Side-chain changes in a minibinder against a Paenibacillus NlpC/P60 protein

The target was an NlpC/P60 domain-containing protein from Paenibacillus, possibly represented here by a single domain.

Target sequence: MKVQTEDNLTGYLSAKPKFTDYTSASLVQKQADALLAYGRTFNGTPYEFGASPGQTGTFDCSSFVKRLFADILSIELPRVSYVQAMQGTEVGLDELRPGDLLFFTSRGLPIGHVAIYAGNNKMLHTYSPKEGVHTEAFDGQWKTRFVTARRLF

The starting design was a 71-residue minibinder: MKRERAVELLKKYLGKPSPEYGSFEEMADIILKGEDLEEFAEFLSDNAGEEYTEEEILEELKEIVEEEENQ

The two are predicted to dock like this:
Amino acid sequence: MKVQTEDNLTGYLSAKPKFTDYTSASLVQKQADALLAYGRTFNGTPYEFGASPGQTGTFDCSSFVKRLFADILSIELPRVSYVQAMQGTEVGLDELRPGDLLFFTSRGLPIGHVAIYAGNNKMLHTYSPKEGVHTEAFDGQWKTRFVTARRLF
Amino acid sequence: MKRERAVELLKKYLGKPSPEYGSFEEMADIILKGEDLEEFAEFLSDNAGEEYTEEEILEELKEIVEEEENQ
Repeated sequence: MKVQTEDNLTGYLSAKPKFTDYTSASLVQKQADALLAYGRTFNGTPYEFGASPGQTGTFDCSSFVKRLFADILSIELPRVSYVQAMQGTEVGLDELRPGDLLFFTSRGLPIGHVAIYAGNNKMLHTYSPKEGVHTEAFDGQWKTRFVTARRLF
Repeated sequence: MKRERAVELLKKYLGKPSPEYGSFEEMADIILKGEDLEEFAEFLSDNAGEEYTEEEILEELKEIVEEEENQ
């Protein structure tokens, strides 16, 4: 990596690695903001059991996440939540940041639901036809059902 | 058979399978464990629309599962 420290320090303070780490954190934050902002444009989009990934008029939990990651981050996720849960790096609940994926038990499946952590103990997802795409608190039943969190970027 | 009855119920309320759950037969096997019937009833009711209440669907699910207990 090359940086503008060709301003040119004789002592190797060209600082590329340390300054790069700070810059990378800022870019990750911007990527997460874009992902969540895009996801919120779908607020209210209806849930469809087994929704086709080739359209955006409906979603199920994993097709919603797959669409967002493809469109904003150019990351191609698997279609199904339990396979999505194998991707990336596992992170603990105390390490969550916006854009991390949260995986849950669902309707008898050991993993059958996925949401996007939105920061501030909230998550963006769609779960059932009762309410389409929306943001809700990551608490109550969702803390009980939580299985793993994954960081893809 | 109990499994076939569960499959018929799933076809009735959902219409098509989902990649998330696999076939209706696989989903029926989950139902027959009997551990999540209220969650299934709510979900099936939401998918079936207003013609079928969650309570009616829950009772159907319980009847299917209880046949297993009499074997």

The site on the target consisted mostly of loops. It offered aromatic and nonpolar surface at Tyr47, Phe49, Leu109 and Pro129, hydroxyl groups at Ser62 and Ser81, and charges at Glu48, Asp60, Arg79, Arg107 and Arg145. All structures and effects described here were computed, and none was confirmed by experiment. Each variant was made from the best design so far and compared with it, and every changed residue belonged to the binder.

1. The first variant had asparagine in place of Lys16, a loop residue that lay against target Glu48 and formed a salt bridge with it. Predicted binding was much weaker, and no reliable pose emerged. A short, neutral amide cannot form that salt bridge, which may account for the loss.

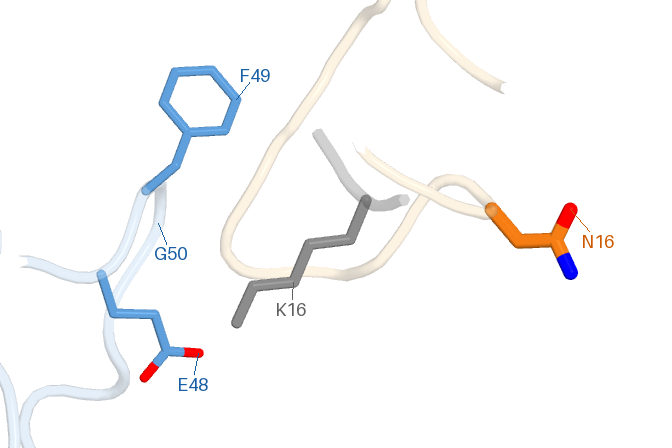
Asparagine in place of Lys16, overlaid on the earlier pose near target Glu48, Phe49 and Gly50, with the old side chain gray, the new one orange and target residues blue. Only one of the repeated predictions is pictured each time, with dashes for its possible hydrogen bonds; the text follows the consensus of the predictions, so the two can differ.

2. Leucine replaced Ala6 in helix 1, asparagine replaced Glu35 in a loop, and alanine replaced Ser45 in helix 3. None of the old residues touched the target consistently. The combination was predicted to improve binding and became the best design so far. The new residues also stayed clear, but binder Lys16 and Tyr21 gained hydrogen bonds to the backbone of target Gly50 and Arg107, respectively. Tyr21 lost its packing against Arg107, and binder Ile30 lost target Leu109. The benefit was presumably indirect and could not be assigned to one change.

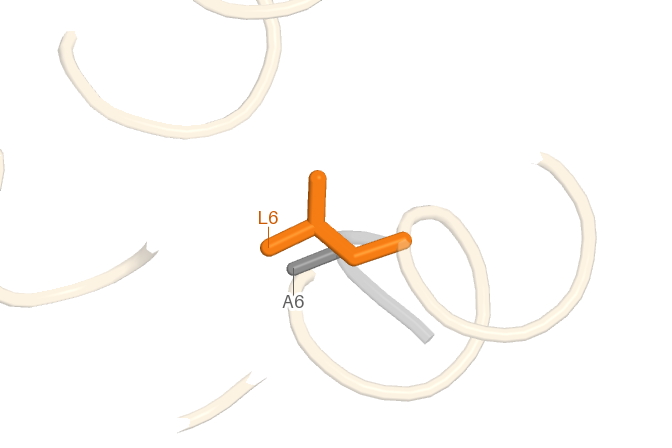
Leucine in place of Ala6, with no target residue near enough to draw.

3. Helix 3 received leucine in place of both Phe43 and Asp46, and glutamine in place of Asn47. Phe43 had contacted target Tyr47, Phe49, Arg107, Ser128 and Pro129; the other two touched target Pro129, with Asp46 also reaching Lys130. This variant was less likely to bind, by the model. Positions 46 and 47 kept their partners, whereas Leu43 reached only Phe49 and Arg107. Losing the broad ring was a plausible cause, though it was not tested alone.

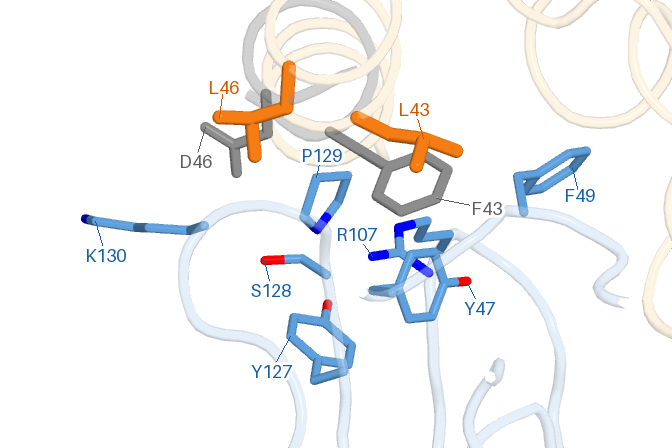
Leucines in place of Phe43 and Asp46, near target Tyr47, Phe49, Arg107 and Pro129.

4. This variant carried phenylalanine in place of Leu14, arginine in place of Glu39 and serine in place of Asp46. Leu14, in helix 1, had touched target Phe49, and Asp46 target Pro129 and Lys130. Glu39, in helix 3, had hydrogen-bonded to target Tyr127 and the Arg107 backbone and formed a salt bridge with Arg145. The changes were expected to hurt severely, and the binder could not be placed with confidence. Reversing a charge beside two target arginines may have contributed.

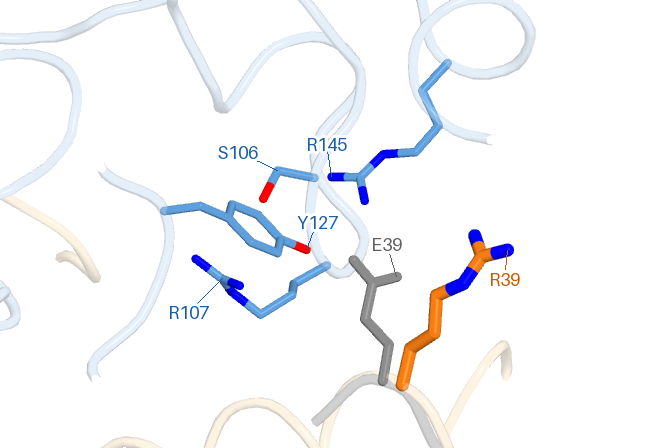
Arginine in place of Glu39, overlaid on the earlier pose near target Arg107, Tyr127 and Arg145.

5. Glutamate replaced Asp36, tyrosine replaced Phe43 and asparagine replaced Asp46. Asp36, in a loop, had only grazed target Arg107 and Gly108, while the other two met the surface around target Pro129. Predicted binding fell sharply, leaving no dependable pose. An added hydroxyl might have fitted poorly in the close surroundings of position 43, but the three effects could not be separated.

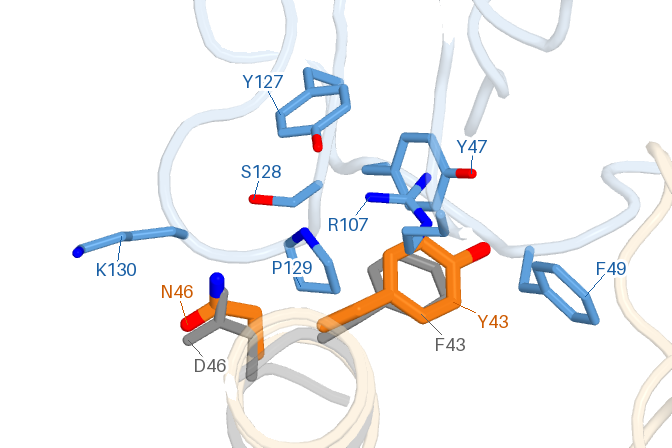
Tyrosine in place of Phe43 and asparagine in place of Asp46, overlaid on the earlier pose near target Tyr47, Phe49, Pro129 and Lys130.

6. Aspartate was put in place of Glu20, a loop residue that hydrogen-bonded to target Ser62 and Ser81 and rested against Val80 and Ser81. The change was predicted to impair binding. Asp20 kept the hydrogen bonds and gained a salt bridge with target Arg79, but lost the packing and sat near the like charge of target Asp60. Binder Tyr21 also lost its hydrogen bond to the target backbone. The longer glutamate probably positioned its charge better.

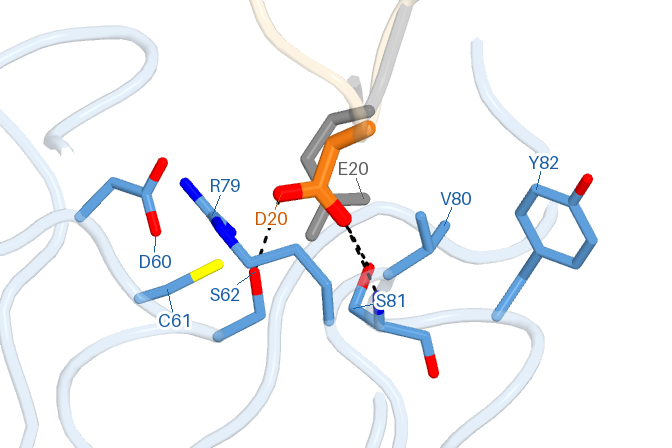
Aspartate in place of Glu20, among target Asp60, Ser62, Arg79, Val80 and Ser81.

7. Tyrosine replaced both Lys16 and Asp46, and isoleucine replaced Asn47. Lys16 had bonded to target Glu48 and the Gly50 backbone, and the other two had touched target Pro129. By the model, the variant was far less likely to bind, and its placement was uncertain. Loss of the lysine's salt bridge would fit variant 1, although the added bulk on helix 3 could also have mattered.

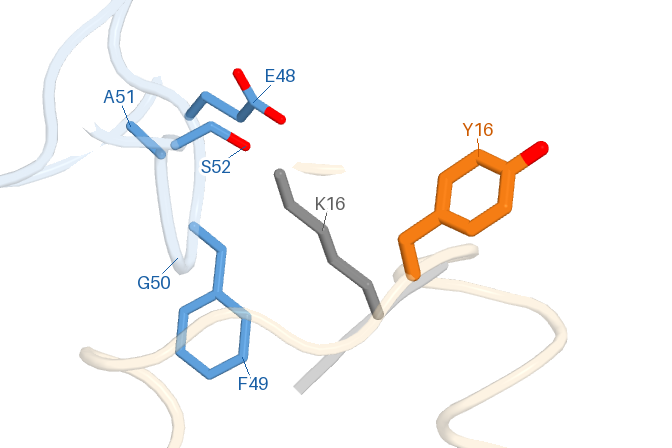
Tyrosine in place of Lys16, overlaid on the earlier pose near target Glu48, Phe49 and Gly50.

8. Lysine was tried in place of Glu20, the hydrogen-bond partner of target Ser62 and Ser81. Predicted binding was much weaker, with no trustworthy pose. Lysine's ammonium group cannot accept hydrogen bonds as a carboxylate does. Together with variant 6, this suggested that both charge and length mattered here.

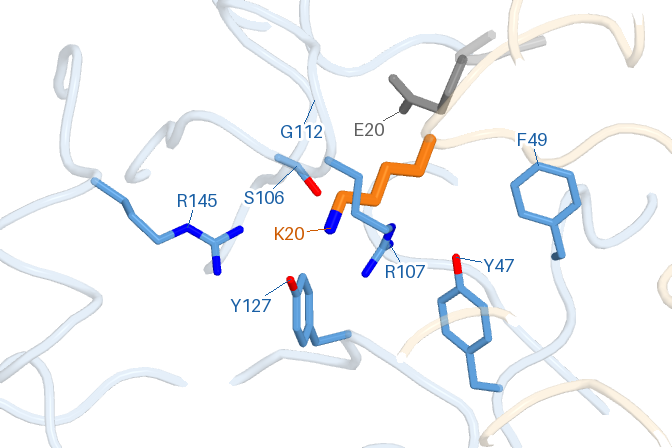
Lysine in place of Glu20, overlaid on the earlier pose, with target residues including Phe49, Arg107 and Gly112.

9. Helix 3 took glutamate in place of Phe40, glutamine in place of Asp46 and tryptophan in place of Asn47. Phe40 had lain against target Arg107, and the others against target Pro129. The set was expected to hurt considerably. Glu40 nevertheless formed a salt bridge with Arg107, Gln46 hydrogen-bonded to target Ser128, and Trp47 reached target Tyr47 and Phe49 as well as Pro129. Binder Lys16 and Tyr21 lost their hydrogen bonds to the target backbone, so the new contacts may have come at the expense of the fit elsewhere.

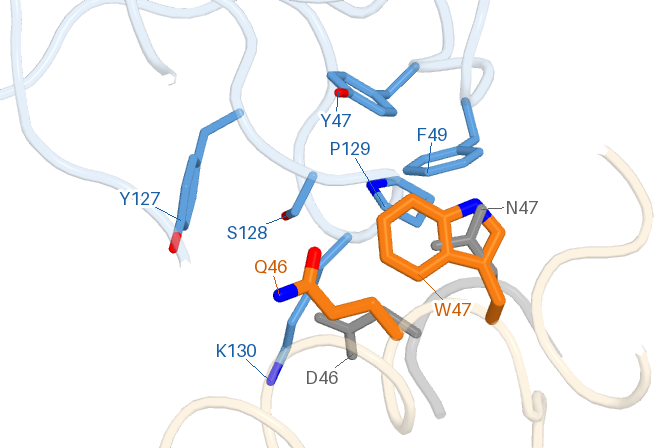
Glutamine in place of Asp46 and tryptophan in place of Asn47, near target Tyr47, Phe49, Ser128 and Pro129.

10. Phenylalanine replaced both Lys16 and Tyr21, and aspartate replaced Glu42. Lys16 had paired with target Glu48, and Glu42, in helix 3, had brushed target Lys130. Tyr21, in a loop, had touched target Phe49 and Leu109 and hydrogen-bonded to the Arg107 backbone. The changes were predicted to impair binding greatly, and no clear pose was found. Removal of the lysine's charge, the tyrosine's hydroxyl or both could have been responsible.

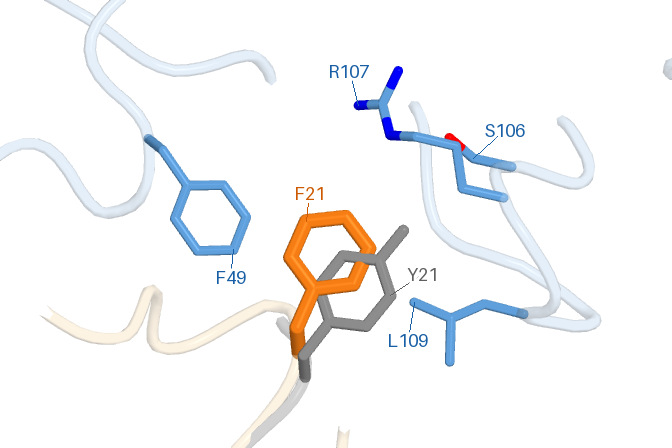
Phenylalanine in place of Tyr21, overlaid on the earlier pose near target Phe49, Arg107 and Leu109.

11. This variant had alanine in place of Leu14, tyrosine in place of Pro19 and methionine in place of Phe43. Leu14 and Phe43 had both contacted target Phe49, and Pro19, in a loop, had touched target Arg79. It was much less likely to bind, by the model, and lacked a reliable pose. Thinner packing around Phe49 and a less constrained loop were both possible causes.

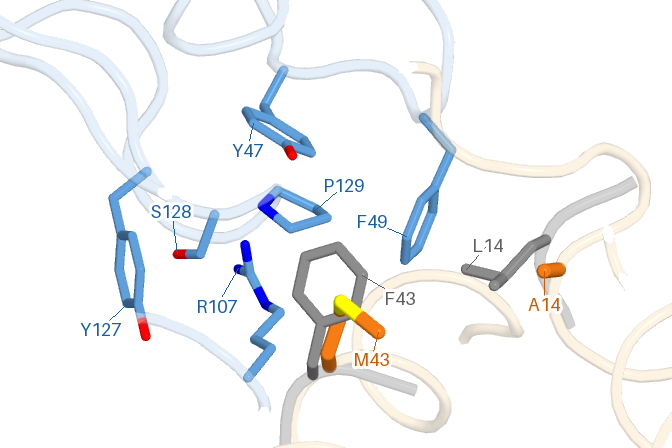
Methionine in place of Phe43 and alanine in place of Leu14, near target Tyr47, Phe49, Arg107 and Pro129.

12. Glutamine was put in place of Tyr21, which lay against target Phe49 and Leu109 and bonded to the Arg107 backbone. Predicted binding dropped steeply, and the binder's position became uncertain. Glutamine can form hydrogen bonds, but probably lacked the reach and flat nonpolar face of the tyrosine.

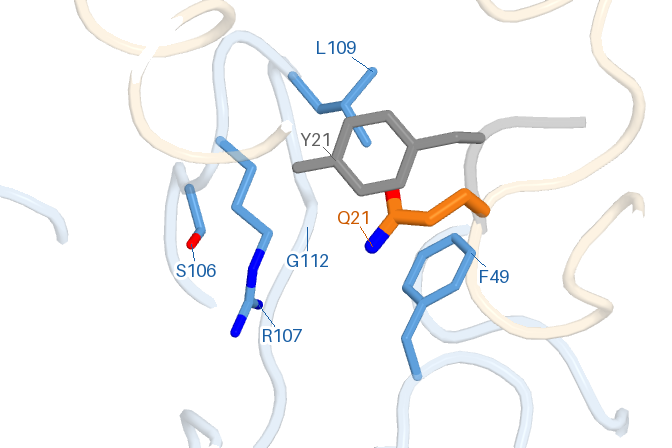
Glutamine in place of Tyr21, near target Phe49, Arg107 and Leu109.

13. Arginine replaced Lys16, aspartate replaced Ser18 and alanine replaced Asn47. These residues had contacted target Glu48 and Gly50, Phe49, and Pro129, respectively. The combination was expected to hurt badly and yielded no convincing pose. Keeping a positive charge at position 16 was not enough in this setting. Arginine's shape, or a new acid in the loop near target Glu48 and Asp60, may have been unfavorable.

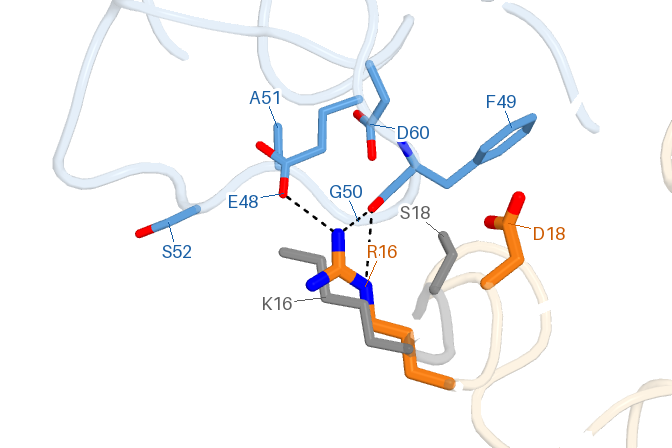
Arginine in place of Lys16 and aspartate in place of Ser18, near target Glu48, Phe49 and Asp60.

14. Leucine was tried in place of Glu60, a helix 4 residue with no persistent target contact. Predicted binding was stronger, and the variant became the best design so far. Leu60 also stayed off the target, while binder Phe40 gained contact with target Gly108. An effect on the binder's own fold was possible, but the contacts explained little.

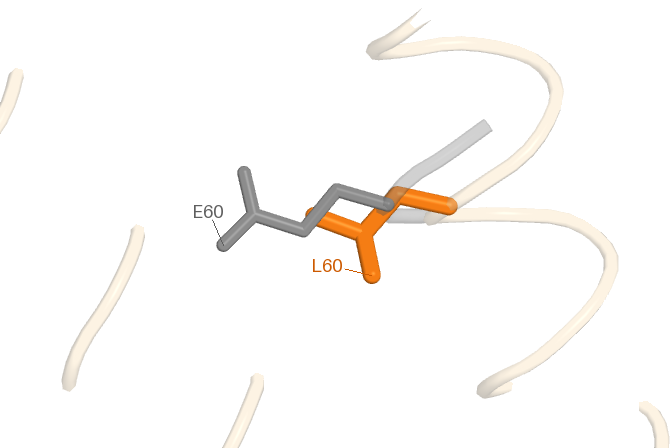
Leucine in place of Glu60, with no target residue close enough to show.

15. Leucine replaced Glu39, which had packed against target Arg107, hydrogen-bonded to its backbone and paired with target Arg145. The change was predicted to impair binding markedly. Leu39 retained only the packing. As variant 4 had also suggested, this basic patch appeared to favor a carboxylate.

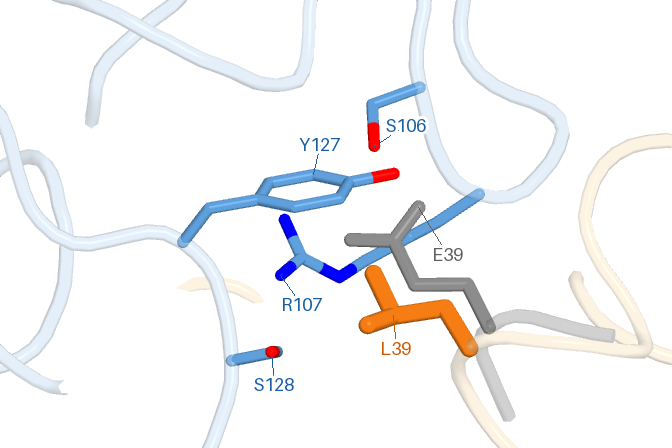
Leucine in place of Glu39, with the old binder overlaid on the new pose near target Ser106, Arg107 and Tyr127.

16. Phenylalanine was put in place of Met27, a helix 2 residue resting on target Phe49. By the model, binding became far less likely. Phe27 still touched Phe49, but contacts shifted elsewhere: binder Tyr21 lost its hydrogen bond to target Arg107, and binder Asp36 and Phe40 lost target Gly108. The rigid ring may have displaced neighbors that the flexible methionine accommodated.

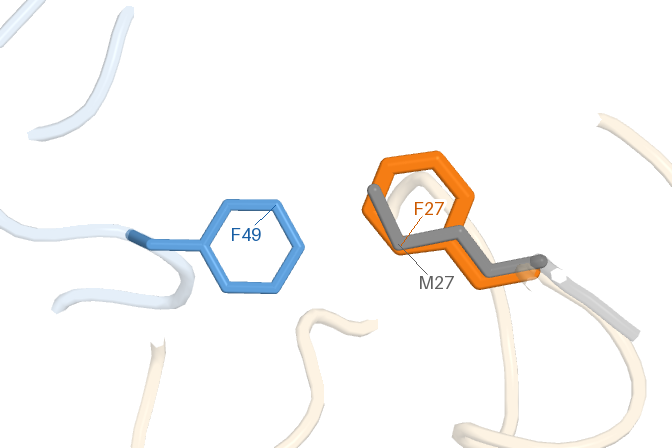
Phenylalanine in place of Met27, beside target Phe49.

17. This variant carried phenylalanine in place of Leu14, glutamate in place of Ser18 and asparagine in place of Asp36. The first two had touched target Phe49, and Asp36 target Gly108. Predicted binding was far weaker, and no pose could be trusted. Crowding around Phe49 or repulsion from target Asp60 was conceivable, but neither was isolated.

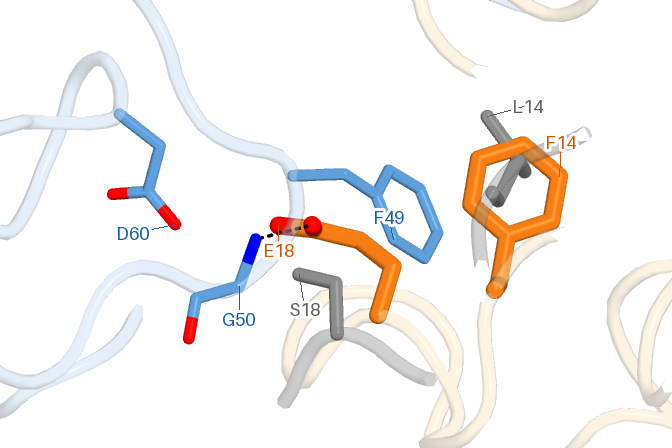
Glutamate in place of Ser18 and phenylalanine in place of Leu14, near target Phe49, Gly50 and Asp60.

18. Tryptophan replaced Tyr21, the partner of target Phe49, Leu109 and the Arg107 backbone. The change was expected to hurt substantially. Trp21 packed against all three but made no hydrogen bond, and binder Phe40 lost target Gly108. With variants 10 and 12, this suggested a need for both a ring and a well-placed hydroxyl.

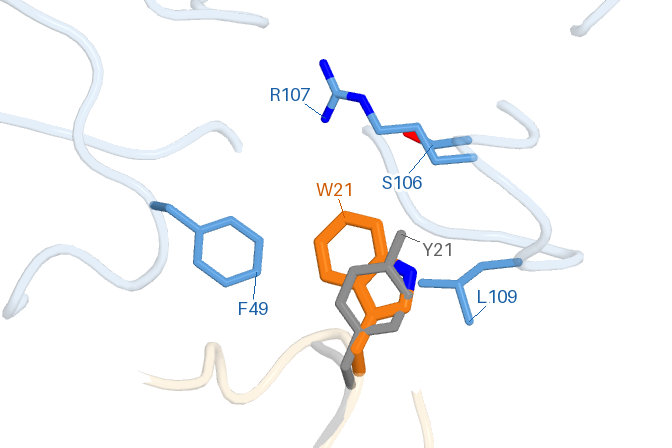
Tryptophan in place of Tyr21, among target Phe49, Arg107 and Leu109.

19. Threonine was put in place of Pro19, which lay against target Arg79. Predicted binding weakened greatly. Thr19 kept that contact and only the one between binder Phe40 and target Gly108 disappeared, which hardly explained so large an effect. Proline may have held the loop in a shape that presented binder Glu20 and Tyr21 to the target.

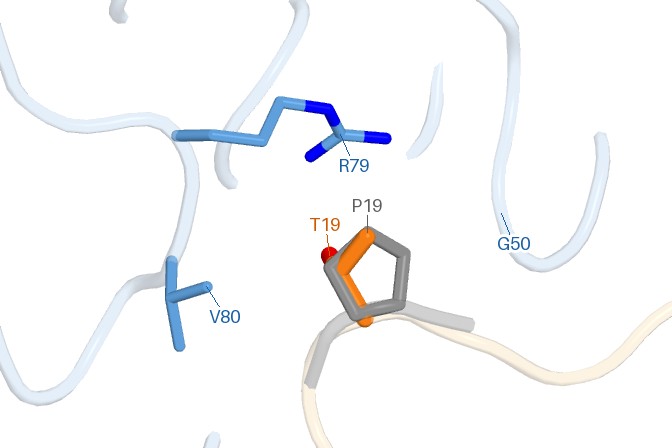
Threonine in place of Pro19, near target Gly50, Arg79 and Val80.

The best design overall was variant 14, which carried Leu6, Asn35, Ala45 and Leu60. Its predicted binding was much stronger than that of the starting design, and its interface was modelled with confidence.

Final sequence: MKRERLVELLKKYLGKPSPEYGSFEEMADIILKGNDLEEFAEFLADNAGEEYTEEEILELLKEIVEEEENQ

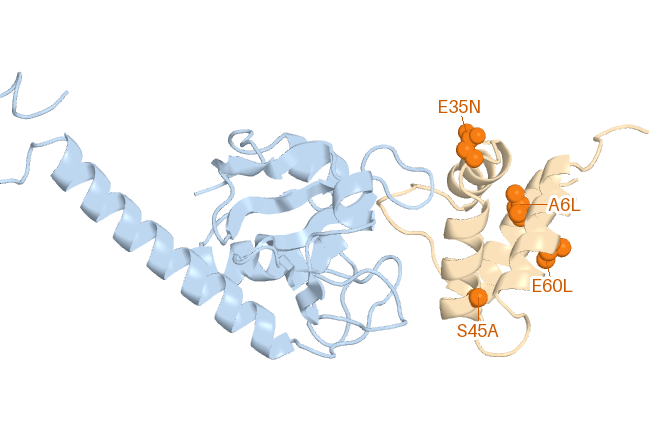
The final complex, with the target pale blue, the binder pale orange and side chains that differ from the start shown as orange spheres.

The predictions favored keeping the starting interface residues, as both gains came from changes away from the target. Single changes gave the clearest guidance. The binder's loop was best with lysine at 16 for target Glu48, proline at 19 beside target Arg79, glutamate at 20 for target Ser62 and Ser81, and tyrosine at 21 for target Phe49, Leu109 and the Arg107 backbone. Flexible methionine was preferred to phenylalanine at 27, against target Phe49, and glutamate to leucine at 39, facing target Arg107 and Arg145. Support for leucine at 14, serine at 18 and phenylalanine at 40 and 43 was less direct, because these were only changed in combination. The predictions argued against removing or reversing the charges at 16, 20 and 39, shortening the acid at 20, replacing the proline, and adding larger rings around target Phe49, even where a change created new contacts.